The binder covers a mixed surface on its target, a PadR family transcriptional regulator from Veillonellaceae: helices bearing tyrosines, glutamates and lysines, together with neighbouring strands and loops. Nothing here is measured in an assay; all structures and effects on binding are a model's predictions.

Target sequence: MYLSVHDSDRKRAFTLASRHSLKGGTMQVQLKKGVMDMLVLALLTQSDRYGYEIVSTISEYIEISEGTIYPLFNRLKKEKYVETYLKESSTGPSRKYYHITADGRTAYNQMRQEWDEFSGVINILLKGVDYNEQK

Starting sequence of the 92-residue minibinder: DVEELARKAEELMRELKRLRVEVARSDRYSPEEREDLLETIDNLLDHAKNALYDLRRAKADTPEEAARKAKLIARLARSIEEMEELADKLRA

The two are predicted to dock like this:
């Protein structure tokens, strides 16, 4: 009884992990996309921002390319989560600003709640498991 | 080195502005394709303009400033690559 239950659980967990690994990082891509949507919207809840500013802010912490993030902005605009406008500047370049809509705030709140629930579970399961960065 | 990179970026920005006019008036594209291309061009031009502006103002008086300037150089270099790639696609 004892041995067969533990073996079965480990085999199922291994099979699940193997399936996700076999998709060659598809899971990593989808996780990154969902997180990026949430992060862009989060920044816009604080204030309107121009596109380069958003990229620059996120790039301080997460490596990301223009070819990845600008299609994301276009998608958020098509979904009506954000709007754009041009803002003239007396001292620098004219800039395209992004403004979060009411629908965008609703979407952000749901994304954030789902993230908090997901990451909370992950943190519980990883608590006490060794992880060391060599310095 | 920064001056050469800036000159290349400005050259590509001028070329993309010219290609934008051609895309806008062309019958080669469906209305949806044209709109997507114009938006892509505008986003790259806006990004390159700001990257160039930041790099020109960058200092390197401290190790932290020098590290940030290196990141700005890399950012402009990537922007150049993306502009080159789009321009090549549009010329074909």
């Amino acid at each position: 009884m004892y041995l067969s239950v533990h073996d079965s659980d480990r085999k199922r967990a291994f099979t699940l992990a193997s399936r996700h690994s076999l998709k060659g990082g598809t899971m990593q891509v989808q996780l990154k996309k969902g997180v990026m949507d949430m992060l862009v919207l989060a920044l816009l809840t604080q204030s309107d921002r121009y596109g380069y500013e958003i990229v620059s802010t996120i790039s301080e912490y997460i490596e990301i390319s223009e070819g990845t993030i600008y299609p994301l902005f276009n998608r958020l605009k098509k979904e009506k989560y954000v709007e754009t406008y041009l803002k003239e500047s007396s001292t620098g370049p004219s800039r395209k600003y992004y403004h979060i809509t009411a629908d965008g705030r609703t979407a952000y709140n749901q994304m954030r709640q789902e993230w908090d629930e997901f990451s909370g579970v992950i943190n519980i399961l990883l608590k006490g498991v060794d992880y060391n960065e060599q310095k | 080195d920064v001056e050469e990179l800036a000159r290349k970026a400005e050259e590509l920005m001028r070329e993309l502005k010219r290609l934008r006019v051609e895309v806008a008036r062309s019958d080669r594209y469906s209305p949806e394709e044209r709109e997507d291309l114009l938006e892509t061009i505008d986003n790259l031009l806006d990004h390159a303009k700001n990257a160039l502006y930041d790099l020109r103002r960058a200092k390197a008086d401290t190790p932290e400033e020098a590290a940030r300037k290196a990141k700005l150089i890399a950012r402009l270099a990537r922007s150049i690559e993306e502009m080159e790639e789009l321009a090549d696609k549009l010329r074909a």

Each mutant is compared with the parent sequence, the best binder so far. Mutations are always in the binder, and are carried forward only where stated.

Does Arg75 to Ser improve predicted binding, or is it a liability? In helix 3, Arg75 lies against the target's Tyr52 and Ser56 and hydrogen-bonds to both. The mutation comes out neutral. Serine only grazes target Glu66, which suggests that the arginine's bonds are dispensable here.

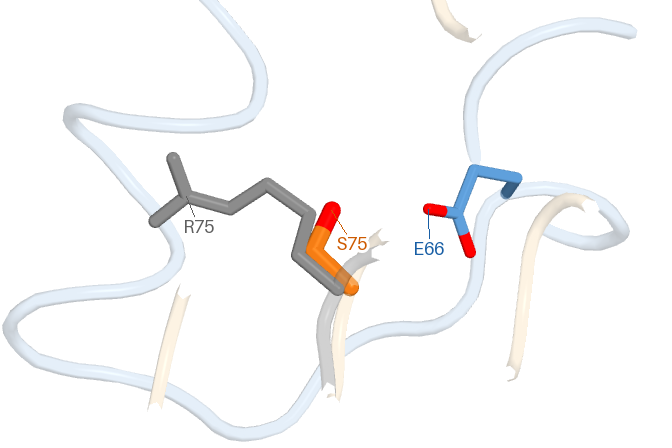
Arg75 to Ser near target Glu66, with the old binder laid onto the new pose, the old side chain gray, the new one orange and target residues blue. The close-ups each come from a single predicted structure, whose polar contacts are dashed; some don't hold up in repeat predictions, and the text doesn't count them.

Is the His47 to Arg mutant going to bind the target worse? From helix 2, His47 nestles among target Tyr52, Val55, Glu66 and Tyr70, hydrogen-bonding to the last two. Yes, predicted binding is worse. The mutant has no reliable pose; arginine may be too long for this niche.

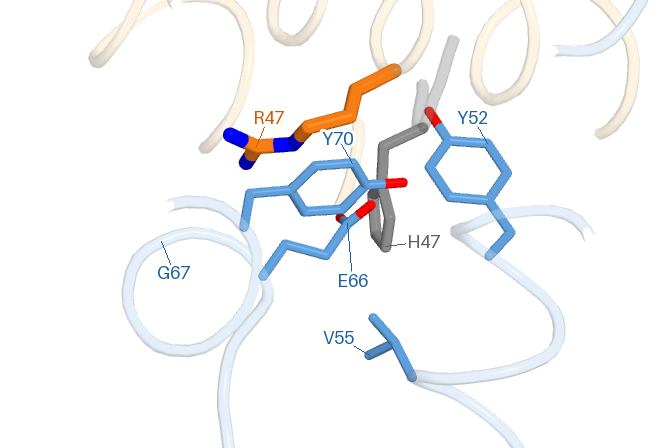
His47 to Arg among target Tyr52, Val55, Glu66 and Tyr70.

True or false: would Arg78 to Tyr boost the binder's predicted affinity? Arg78, in helix 3, just brushes target Glu66. False; computed affinity stays level. Tyrosine finds no lasting partner. The binder's Glu82 also loses its contacts with target Glu66 and Gly67, but escaping Glu66's like charge may compensate.

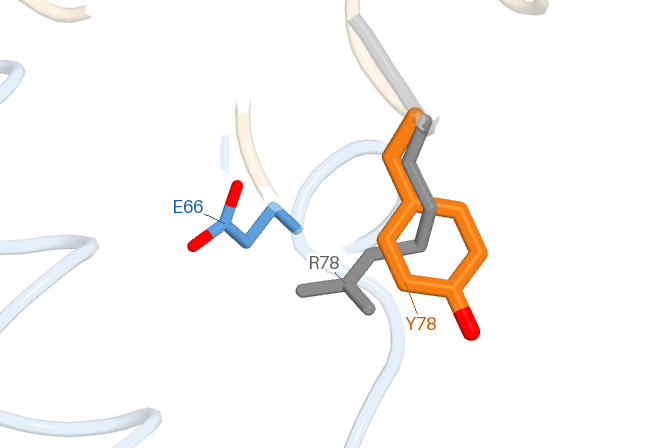
Arg78 to Tyr near target Glu66.

Does Asn50 to Phe help modelled binding, or hurt it? Asn50, in helix 2, rests on target Tyr52 and hydrogen-bonds to target Arg95. The change does neither. Phenylalanine lies against the target's Tyr50, Tyr52 and Arg95, so broader packing plausibly makes up for the lost bond.

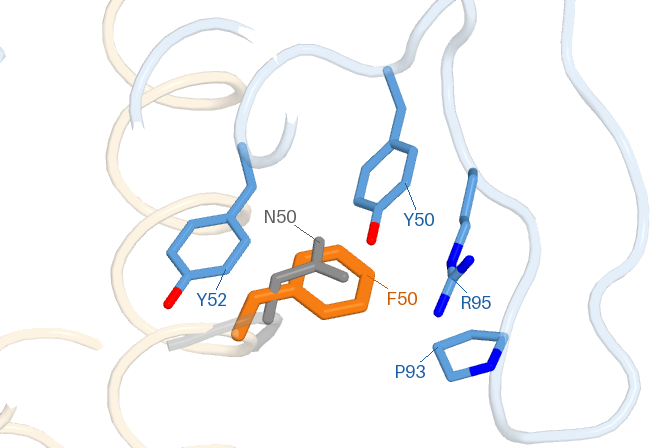
Asn50 to Phe with target Tyr50, Tyr52, Pro93 and Arg95.

Will the Arg68 to Tyr mutant bind worse? Arg68 sits in helix 3 without a consistent target contact. No, it is predicted to bind about equally. Tyrosine has no such contact either, so this position probably lies outside the working interface.

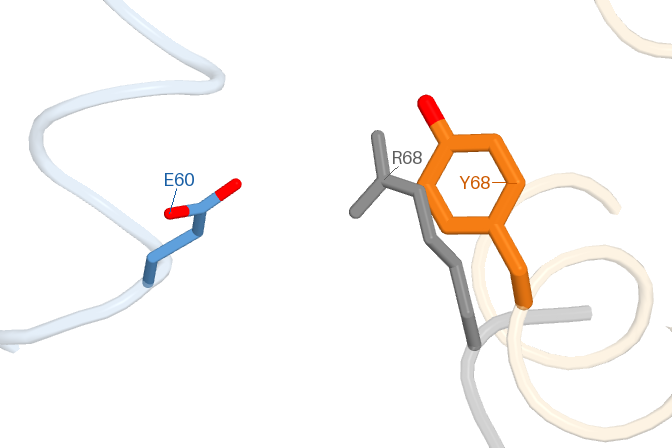
Arg68 to Tyr, shown with target Glu60.

True or false: would Lys71 to Asn raise affinity? Lys71, in helix 3, makes only glancing contact with target Glu60. False; predicted affinity holds steady. Asparagine does not engage the target, and the original charge pairing seems too loose to matter.

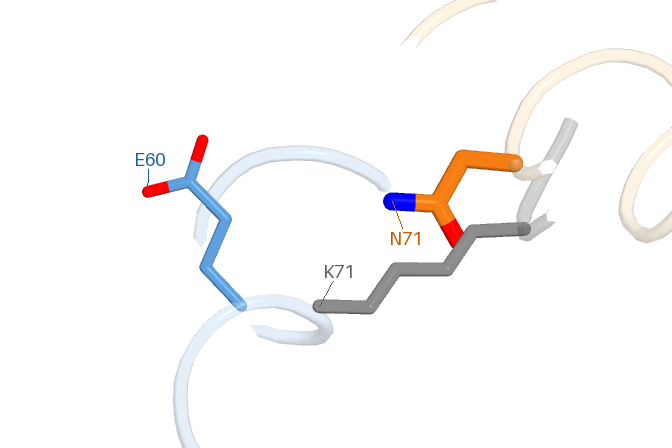
Lys71 to Asn, shown with target Glu60.

Does Asp46 to Tyr improve binding, or is it a liability? Asp46, in helix 2, skims target Ser94, Arg95 and Lys96. The mutation improves predicted binding and enters the parent sequence. Tyrosine settles against Leu86 and Lys96 on the target's strands, probably covering nonpolar surface that the short aspartate cannot reach.

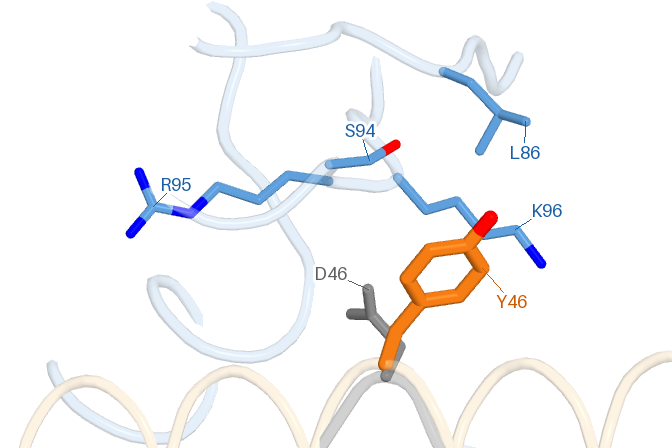
Asp46 to Tyr with target Leu86, Ser94, Arg95 and Lys96.

Is the Asn50 to Asp mutant going to bind worse? In the new parent sequence, Asn50 touches target Tyr50 and Tyr52 and hydrogen-bonds to target Arg95. Yes, it is predicted to bind far worse. No dependable complex emerges. Since phenylalanine is tolerated in the earlier parent, the likely problem is negative charge against the aromatic rings, despite the nearby arginine.

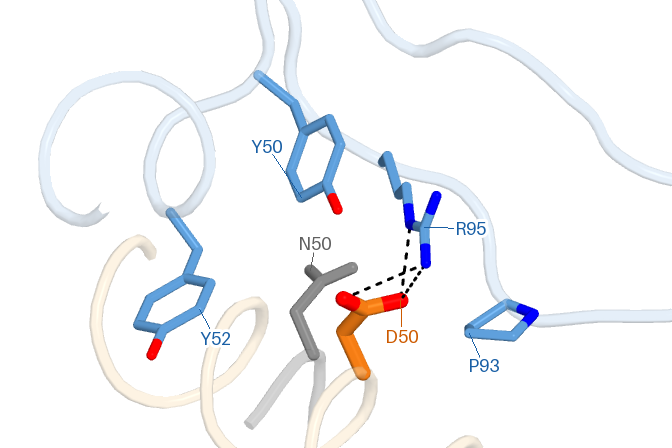
Asn50 to Asp with target Tyr50, Tyr52, Pro93 and Arg95.

True or false: would Arg75 to Phe boost affinity? Arg75 now touches and hydrogen-bonds to target Ser56. False; predicted affinity drops steeply. The binder's placement becomes uncertain. Given the neutral serine mutant, a rigid, bulky ring at a partly polar site is a likelier cause than the loss of arginine.

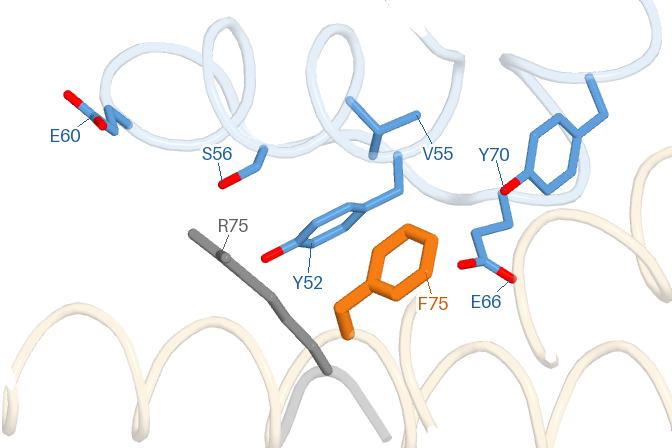
Arg75 to Phe with target Tyr52, Ser56, Glu60 and Glu66.

Is His47 to Leu an improvement or a liability? His47 still touches target Tyr52 and Val55 and hydrogen-bonds to target Glu66 and Tyr70. The mutation is a severe liability for predicted binding. No convincing pose remains. With arginine also unfavorable, the site appears to need histidine's combination of compact ring and hydrogen bonding.

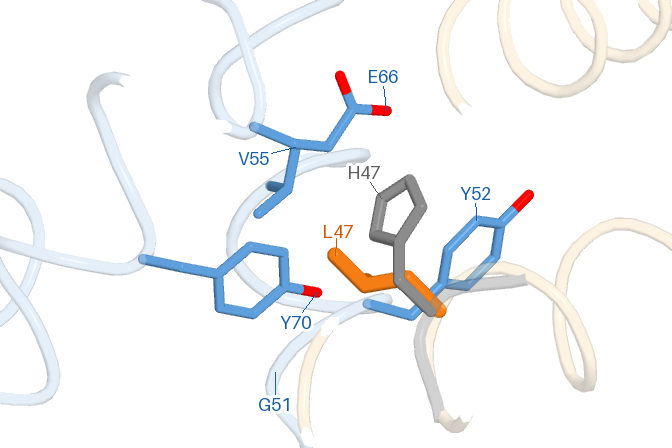
His47 to Leu, laid onto the earlier design's pose, with target Tyr52, Val55, Glu66 and Tyr70.

Will the Tyr53 to Ser mutant bind worse? Tyr53, in helix 2, lies along the target loop of Thr91, Gly92 and Pro93, hydrogen-bonding to the Thr91 backbone. Yes, computed binding is far worse. The model cannot place this mutant reliably. Serine keeps a hydroxyl but presumably lacks the reach and flat face to hold the loop.

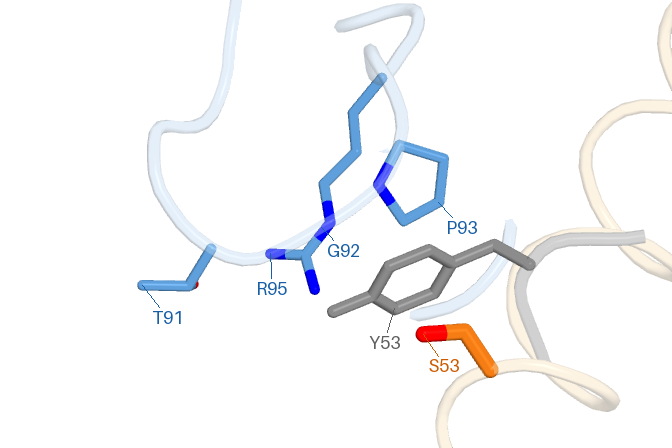
Tyr53 to Ser beside target Thr91, Gly92 and Pro93.

True or false: would Glu82 to Ser increase affinity? Glu82, in helix 3, presses against target Glu66, bringing two negative charges close. False; expected affinity falls sharply. The bound arrangement is left in doubt. Glutamate's packing may outweigh the repulsion, though the contacts do not explain so large a loss.

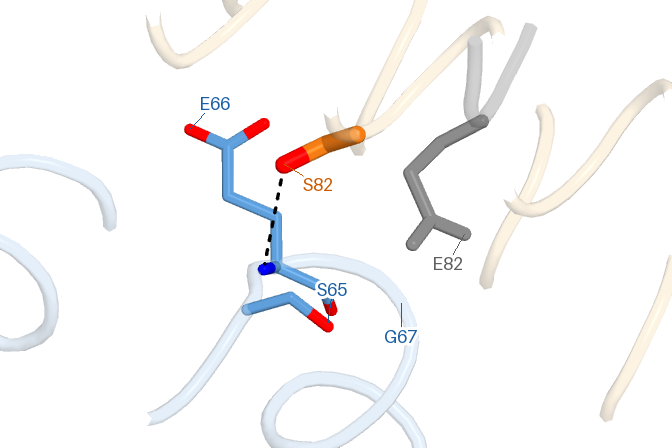
Glu82 to Ser beside target Ser65, Glu66 and Gly67.

Does Lys49 to Leu strengthen binding, or weaken it? Lys49, in helix 2, leans on target Pro93. The predicted effect is neutral. Leucine meets the same proline, suggesting that a hydrocarbon chain serves here with or without a charge.

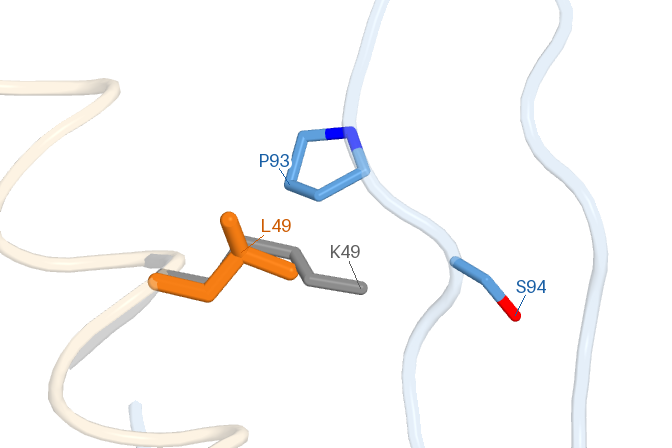
Lys49 to Leu beside target Pro93 and Ser94.

Is the Leu44 to His mutant going to bind worse? Leu44, in helix 2, scarcely reaches target Glu66 and Tyr70. No, it is predicted to bind better, and His44 joins the parent sequence. Histidine sits against target Glu66, while the binder's Glu82 gains a hydrogen bond to that residue's backbone and no longer crowds its charge. A polar neighbour may suit this acidic spot better than leucine does.

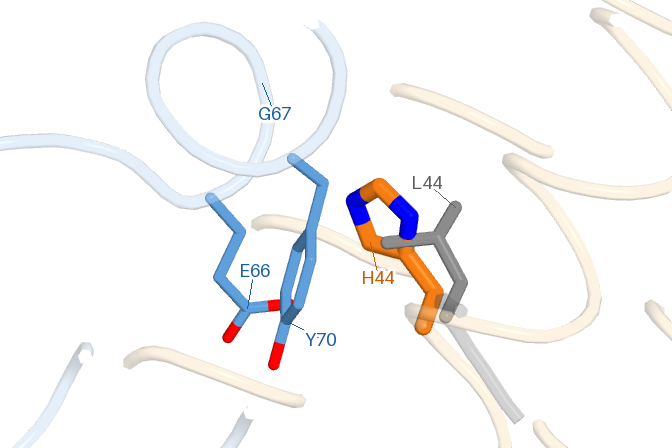
Leu44 to His with target Glu66, Gly67 and Tyr70.

True or false: would Leu12 to Ala boost affinity? Leu12, in helix 1, has no persistent contact with the target. False; predicted affinity goes far down. No trustworthy pose is found, and interface contacts offer no explanation. Leucine may support the binder's own fold.

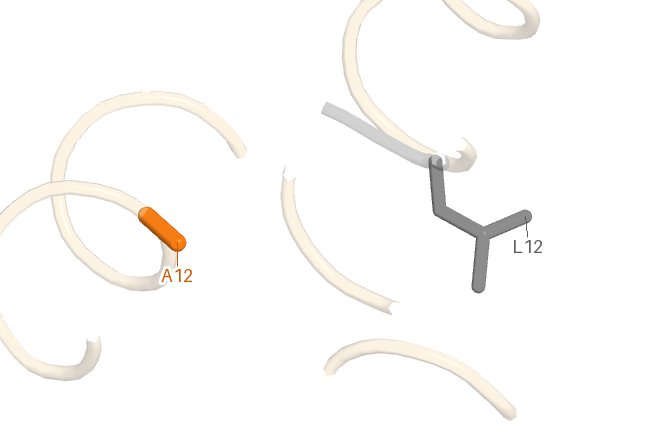
Leu12 to Ala, laid onto the earlier design's pose, with no target residue close enough to draw.

Does Thr40 to Asn improve binding, or is it a liability? Thr40, in helix 2, lightly touches target Asn74. The mutation improves predicted binding and is kept. Asparagine only brushes target Tyr70, Pro71 and Asn74, while the binder's Arg75 regains contact with target Tyr52. A subtle shift in seating may be responsible, but these light contacts leave the reason unclear.

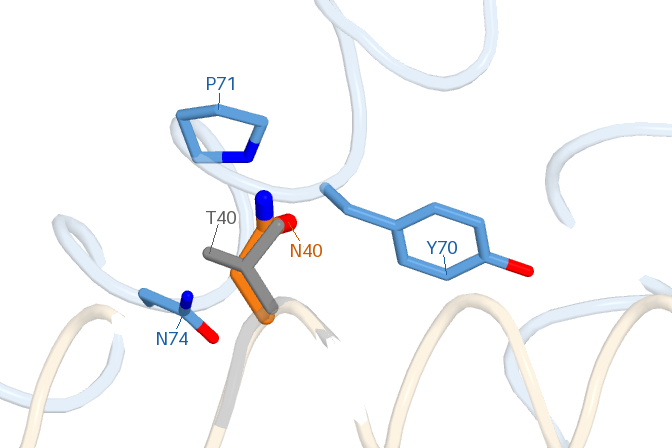
Thr40 to Asn near target Tyr70, Pro71 and Asn74.

The best design overall combines Asp46 to Tyr, Leu44 to His and Thr40 to Asn. Its interface is modelled with confidence, and its predicted binding is far better than that of the starting sequence.

Final sequence: DVEELARKAEELMRELKRLRVEVARSDRYSPEEREDLLENIDNHLYHAKNALYDLRRAKADTPEEAARKAKLIARLARSIEEMEELADKLRA

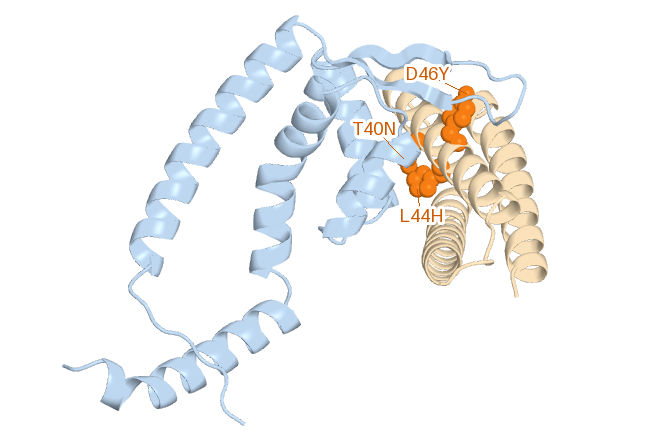
The whole final complex, with the target pale blue, the binder pale orange and side chains that differ from the start as orange spheres.

Against this target, the predictions favor an interface carried mainly by the binder's helix 2. They call for His47 between target Glu66 and Tyr70, Tyr53 along the target loop around Pro93, and Tyr46 over target Leu86 and Lys96. Binder position 50 suits an uncharged side chain, asparagine or phenylalanine, while histidine is preferred at 44 and asparagine at 40. The binder's Glu32, Asp36 and Glu39 form salt bridges with target lysines, and its Asn43 hydrogen-bonds to target Asn74 and Lys96, though no mutant tests these positions.

Beyond that helix, the predictions favor keeping the binder's Glu82, which bonds to the backbone of target Glu66 and Gly67, and its Leu12, probably for the fold. In the binder, they argue against aspartate at 50, phenylalanine at 75, arginine or leucine at 47, and cutting back the side chains at 12, 53 or 82.